# Substitutions in a minibinder against an SMI1/KNR4 family protein

The target was an SMI1/KNR4 family (SUKH-1) protein from Bacteroidota, or possibly one domain of it.

Target sequence: MEELEEILLRLDFKKRNEKPKKTIEEIETLIKFQLPLDYKKFLENYMCFEGSVGKEYIQLWSLEELIETNINYGILDNLTKTIGIGGNGSNEFIAIELTEEHVYRIVLSPFIDLDKQYHIEIGTSFTDFLTRLETGKEWFENETE

Starting binder sequence: NEEYRIMIKSALRVIARMLKRLAQIIRENPDMDEEAIEEIARILEKIKALLRQIEELERLMRQ

Predicted complex (target, then binder):
């Protein structure tokens, strides 16, 4: 948790001045699984983000945007145990996936074909996902599996 | 121009994953039943759409 806070400060994430307009409970009720603790800390305390981190470009959606965005892109209807959390401004979105082993991972997924078989693991946690980017990891490499 | 390069990179990354999926379908379906053929065709149409997107992005970069 303190590790995440240090990363967010280095990346110049903007802290919230007011309480979020939606609650984590509303999200978890809709998606039917719990969000990881480090990601909840981001959602409750920080605004949306858009910019480069290392060699990749990312968008991270705010708590207020999550439900509408996931519905509009068809993520909740087409992917189980998966919630979109952002994108790359282009053909791919970033998502949190709860695996059959009850472990979270962060994945990169194509918008054009919503299928878990296309998912690339880009982090083992929200904090790890940002750490990998900050250290210069690129998503183009296919040998990360 | 950097924005267009990011989009091309993303499209190529998606195409690469779709090509891997095609190879997997072929490997897993030696009899190539109707369901496998239909899935291959669906994926190929999406690859074609991404290739057209790349072509258009390259055209815009030359302007």
């Amino acid at each position: 948790m303190e590790e995440l806070e240090e990363i967010l400060l280095r990346l110049d994430f903007k802290k919230r001045n007011e309480k979020p307009k939606k609650t984590i409970e509303e999200i978890e009720t809709l998606i039917k699984f719990q969000l990881p603790l480090d990601y909840k800390k981001f959602l409750e305390n920080y605004m949306c983000f858009e910019g480069s981190v290392g060699k990749e470009y990312i968008q991270l959606w705010s708590l207020e945007e999550l439900i509408e965005t996931n519905i509009n892109y068809g993520i909740l209807d087409n992917l189980t145990k998966t919630i979109g959390i952002g994108g790359n401004g282009s053909n791919e979105f970033i998502a949190i996936e709860l695996t059959e082993e009850h472990v979270y991972r962060i994945v990169l997924s194509p918008f054009i074909d919503l299928d878990k078989q296309y998912h690339i693991e880009i982090g083992t946690s929200f904090t790890d996902f940002l750490t990998r980017l900050e250290t210069g990891k690129e998503w183009f490499e296919n040998e990360t599996e | 121009n950097e924005e267009y390069r990011i989009m091309i990179k993303s499209a190529l990354r998606v195409i690469a994953r779709m090509l891997k999926r095609l190879a997997q379908i072929i490997r897993e379906n030696p009899d190539m039943d109707e369901e496998a053929i239909e899935e291959i065709a669906r994926i190929l149409e999406k690859i074609k759409a991404l290739l057209r997107q790349i072509e258009e992005l390259e055209r815009l970069m030359r302007q």

All structures and effects described here came from computational assessment of the interface, not from experiment.

## Helix 1 near the target's Y118

Round 1 introduced R21K into the binder's first helix, and predicted affinity was higher. The arginine had packed against the target's Q117 and Y118 and hydrogen-bonded to Q117. Lysine kept the packing but exchanged the hydrogen bond for a salt bridge with target D115, a charge pairing that may explain the gain. Elsewhere on the binder, M18 reached target I112 and Q24 hydrogen-bonded to Q117, while K9 and R13 lost their salt bridges to target E56. This design became the baseline.

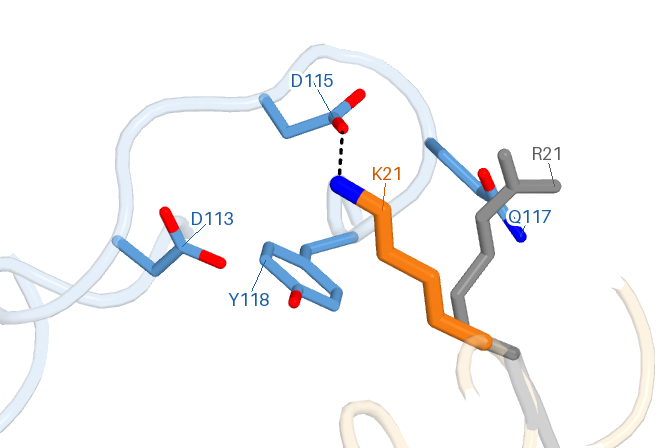
R21K beside target D113, D115, Q117 and Y118, with the old side chain in gray, the new one in orange and target residues in blue. These views use one predicted model apiece and draw its polar contacts as dashes; a bond that most other predictions lack is treated as absent in the text.

Round 2 paired E3M with R17Q, both in helix 1, and computed binding went down sharply. The binder's E3 had made no lasting contact. R17, in contrast, had formed a salt bridge with target E92, packed against P110, Y118 and I120, and hydrogen-bonded to the Y118 backbone. The variant could not be placed reliably on the target. The shorter, uncharged glutamine was the likelier cause, although this pair alone could not establish that.

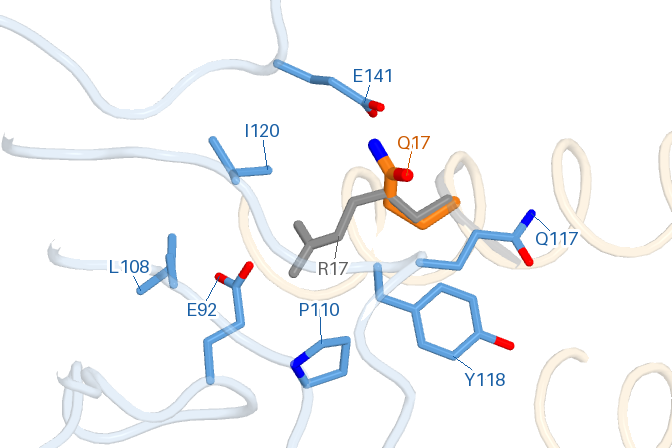
R17Q near target E92, P110, Y118 and I120, with the variant laid onto the baseline's pose.

In round 3, R17Q/K20R was predicted to bind far worse. The binder's K20 had no persistent partner on the target, so the main contacts at stake were again those of R17. No dependable model of the complex emerged, and nothing suggested that an arginine one helical turn away could stand in for it.

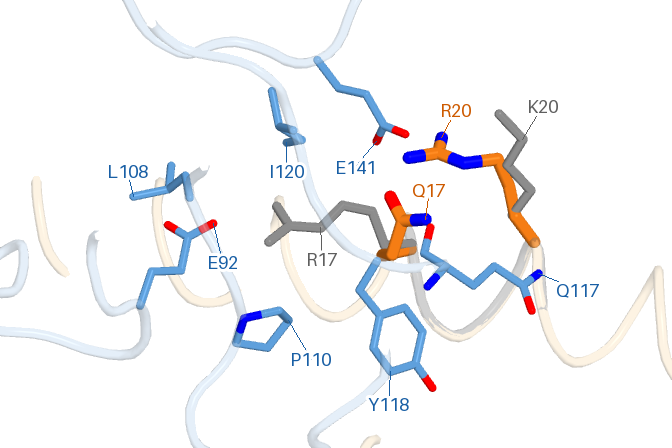
R17Q/K20R laid onto the baseline's pose, with target E92, L108, P110, Y118 and I120.

## Along the length of helix 1

Round 4 tested A11R/Q24R, which underperformed in silico by a wide margin. The binder's A11 had only grazed target N91, and Q24 had hydrogen-bonded to target Q117. How the variant would sit on the target was left uncertain. A long arginine may not have fitted where alanine lay close to the target's loop, but the two substitutions were not tested separately.

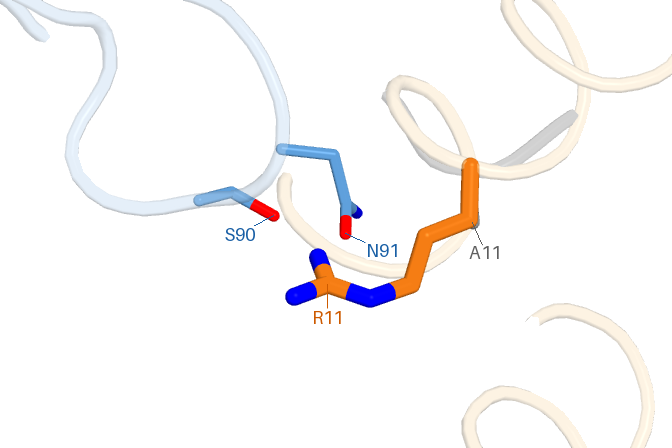
A11R next to target S90 and N91, with the variant laid onto the baseline's pose.

Round 5 made R17Q alone, and predicted affinity was much lower. This substitution was enough to leave the complex without a reliable structure, so it could also account for rounds 2 and 3. Arginine offers both a long stem that can lie against nonpolar groups and a charged tip that can pair with a carboxylate. Glutamine can still form hydrogen bonds, but it probably lacked the reach and charge to engage the target's P110, Y118, I120 and E92 together.

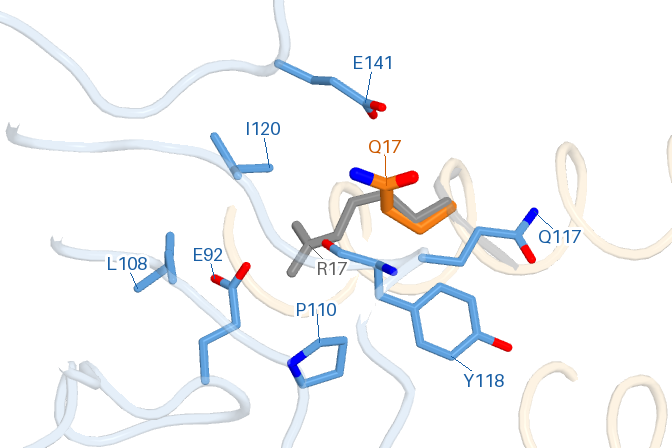
R17Q superimposed on the baseline's pose, among target E92, P110, Y118 and I120.

With R17M/K21Y in round 6, computed binding again fell steeply. Methionine packed against target L108, P110, Y118 and I120, but made neither the salt bridge to E92 nor the hydrogen bond to the Y118 backbone. Tyrosine likewise kept the packing on Q117 and Y118 without the salt bridge to D115. The binder's K9 and R13 regained target E56, while M7, R13 and M18 each lost some packing. Nonpolar contact apparently could not replace the charge pairs, though the share of each substitution remained unknown.

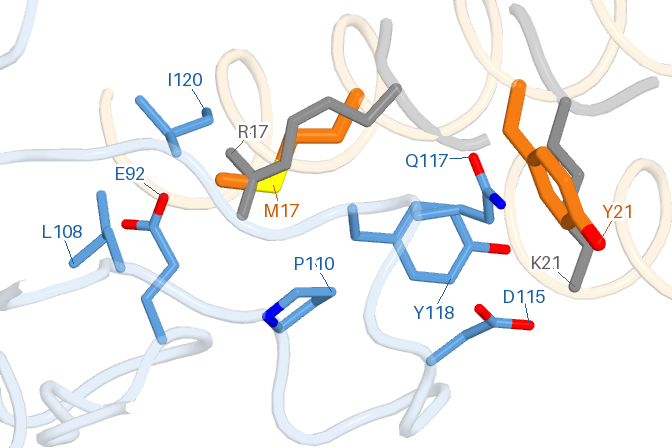
R17M/K21Y with target E92, L108, P110, D115, Q117, Y118 and I120.

Round 7 combined R17Q/M18L/K20R, and the design was predicted to bind much worse than the baseline. The binder's M18 had rested against target I112, D113 and Y118. Leucine is also hydrophobic but branched and less flexible, and its fit could not be judged because the modelled complex was unreliable. Since R17Q had done the same by itself, the round said little about the other two substitutions.

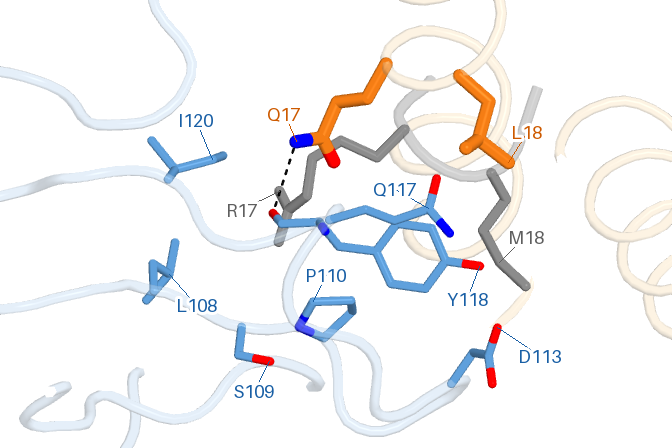
R17Q and M18L near target L108, P110, D113, Y118 and I120.

S10H/R13K/K21I, in round 8, strongly underperformed in silico. The binder's S10 had hydrogen-bonded to target N88, E92 and the backbone of N91. R13 had paired with E92 and packed against I120, W139 and F140, while K21 had paired with D115. No trustworthy arrangement was found for the variant. Histidine may have been too bulky for the serine's site, lysine lacks arginine's flat hydrogen-bonding head, and isoleucine has no charge. Any of these could have contributed.

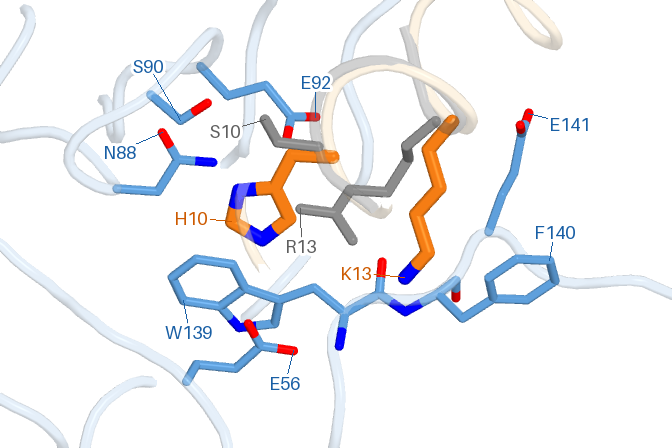
S10H and R13K laid onto the baseline's pose, near target N88, E92, W139 and F140.

Round 9 brought in I6L/K20R, and computed binding went up. The binder's I6 had brushed target Y57, whereas leucine lightly touched K55 and E56. Position 20 had no stable contact as either lysine or arginine. These contacts did not explain the gain, and neither substitution could be credited alone. Both were carried into the new baseline.

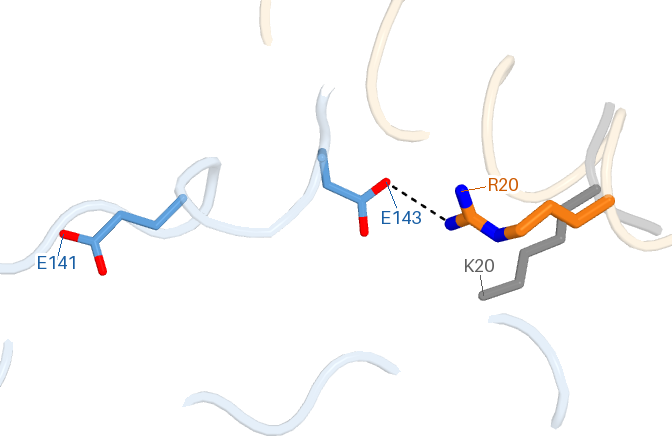
K20R with target E141 and E143.

Round 10 applied R17Q to this updated baseline, and predicted affinity was far lower. As before, the arginine had linked target E92 with P110, Y118 and I120, and the glutamine variant had no well-defined position on the target. Having L6 and R20 in the binder did not make up for its loss.

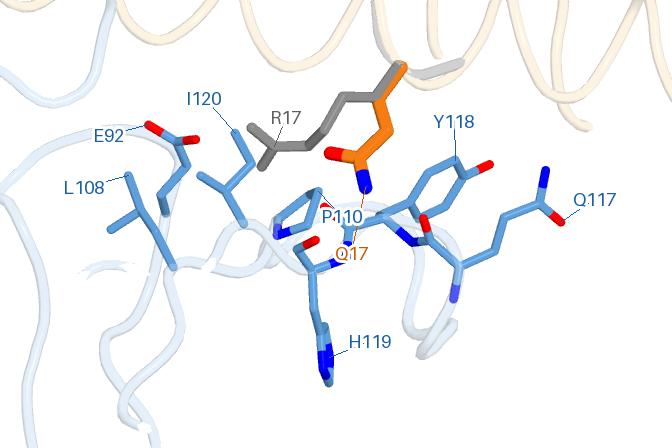
R17Q laid onto the updated baseline's pose, with target E92, P110, Y118 and I120.

## The faces of helices 1 and 2

In round 11, R17L/I43Y/K46E was predicted to bind far worse. On the binder's second helix, I43 had made only glancing contact with target D113 and Y118. K46 had packed against I112 and D113, formed a salt bridge with D113 and hydrogen-bonded to the I112 backbone. The variant's placement was too uncertain to read new contacts from. Glutamate at 46 would be expected to repel D113, and leucine at 17 cannot pair with E92, but these effects could not be separated from that of the larger tyrosine.

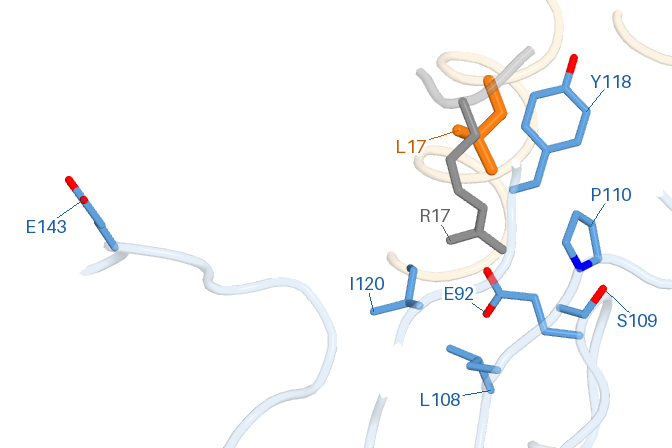
R17L near target E92, L108, P110, Y118 and I120.

Round 12 tried R13A/K21R, and computed binding dropped a long way. The binder's R13 had formed a salt bridge with target E92 and packed against L108, I120, W139 and F140, of which alanine reached only F140. Restoring arginine at 21 brought back its hydrogen bond to Q117 in place of the D115 salt bridge. The binder's S10 also lost its hydrogen bonds to E92 and the N91 backbone, and Q24 lost its bond to Q117. Truncating R13 plausibly loosened the network around E92, although the round also undid a favorable substitution.

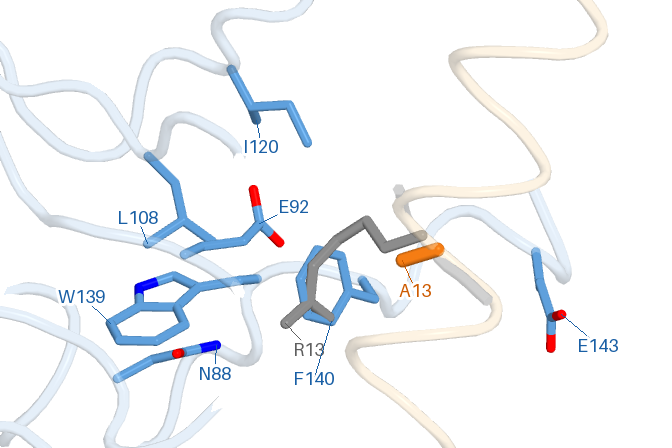
R13A among target E92, L108, I120, W139 and F140.

The round 13 design, E3M/D33S/I43L, outperformed the baseline in silico. Where the binder's E3 had found no partner, methionine packed against target Y57 and G89. Position 33, in a binder loop, had no steady target contact before or after, and L43 skimmed D113 and Y118 as isoleucine had.

Other binder residues adjusted too. L6 packed on target E56, R17 hydrogen-bonded to the L108 backbone and K21 added a salt bridge with D113, while M18 and K46 stopped packing on D113 and Q24 let go of Q117. The hydrophobic contact of M3 was a plausible source of the gain, but it was never isolated. All three substitutions entered the baseline.

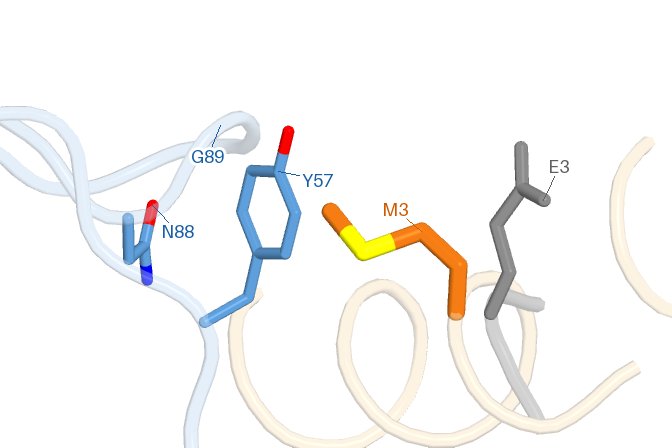
E3M beside target Y57, N88 and G89.

Round 14 made K21V/L50A, and predicted affinity was much lower. Valine still packed on target Q117 and Y118 but gave up the lysine's salt bridges with D113 and D115. In helix 2, L50 had just touched target N91 and I112, and alanine made no lasting contact. The binder's K46 lost its hydrogen bond to the I112 backbone and L6 left E56, although R13 gained packing on E92 and K46 on D113. The missing charge at 21 probably mattered, and the smaller side chain at 50 may also have left helix 2 less well supported.

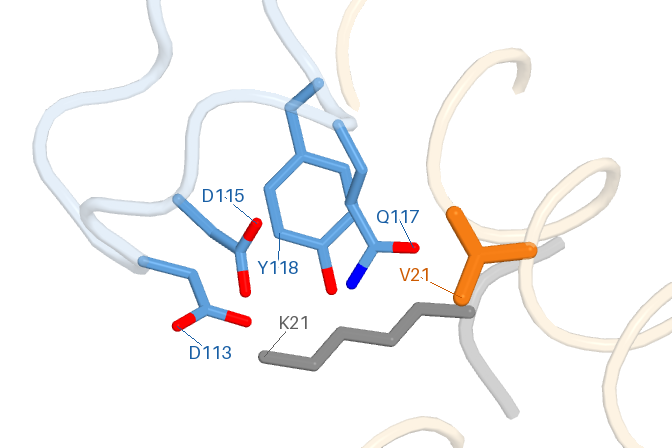
K21V facing target D113, D115, Q117 and Y118.

L12V/R20E/R42L, in round 15, was predicted to bind worse. Binder position 12 made no steady contact in either form, R20E removed a faint touch on target T144, and R42L removed helix 2's salt bridge from that position to target D113. The binder's R17 also lost its salt bridge with E92 while gaining a hydrogen bond to the Q117 backbone, and packing shifted around L6, R13 and K46. Removing positive charge and adding negative charge likely suited this acidic target poorly, though no single substitution could be blamed.

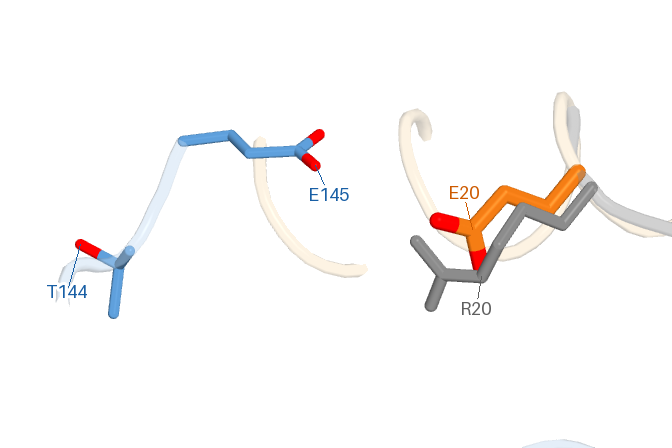
R20E near target T144 and E145.

Round 16 changed only V14L, in helix 1, and computed binding went down drastically. The binder's valine had packed against target E92 and P110, between the contacts made by S10 and R17. With leucine, no reliable complex was obtained. Both side chains are hydrophobic, so the likely problem was shape: the longer leucine may have crowded a close-fitting site.

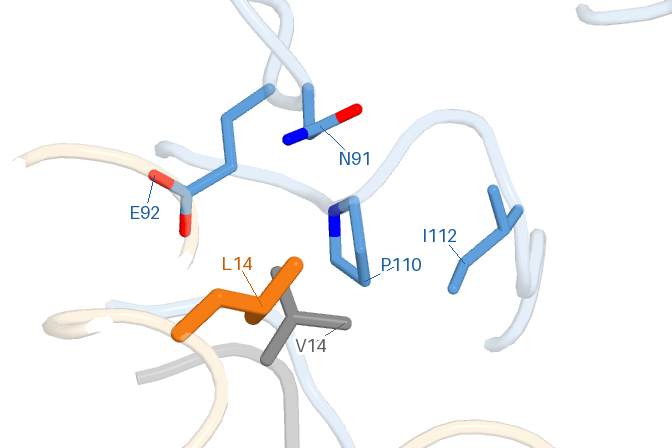
V14L laid onto the baseline's pose, with target N91, E92, P110 and I112.

## The interface as a whole

The best design was the one from round 13, carrying E3M/I6L/K20R/R21K/D33S/I43L. It was predicted to bind far better than the starting design, and its interface was modelled with confidence.

Final binder sequence: NEMYRLMIKSALRVIARMLRKLAQIIRENPDMSEEAIEEIARLLEKIKALLRQIEELERLMRQ

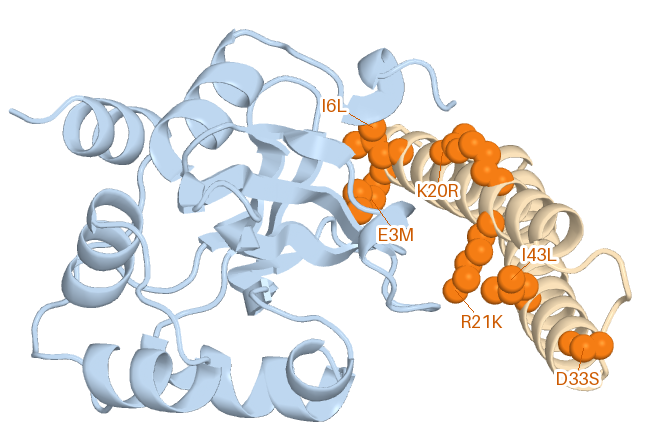
The final complex, with the target in pale blue, the binder in pale orange and the side chains that differ from the start as orange spheres.

The predictions favored a binder whose first helix surrounded target E92 with a small hydrogen-bonding S10, a compact hydrophobic V14 and the arginines R13 and R17. The arginines paired with E92 while packing on the surface formed by target L108, P110, Y118 and I120. The evidence was clearest for R17 and V14, where single substitutions caused large predicted losses. Support for S10 and R13 came from their contacts and from combined substitutions.

Around target D113 and D115, the models favored positive side chains: lysine in preference to arginine at binder position 21, together with R42 and K46 on helix 2. Hydrophobic binder residues extended the contact, with M18 on target I112 and Y118, and M3, L6 and M7 near E56, Y57, G89 and S90, although their individual contributions were not established.

The predictions argued most directly against glutamine at 17 and a longer side chain at 14. Less directly, they disfavored nonpolar replacements at 13, 17 or 21, added bulk at 10 or 11, and removal or reversal of the positive charges facing the target's aspartates.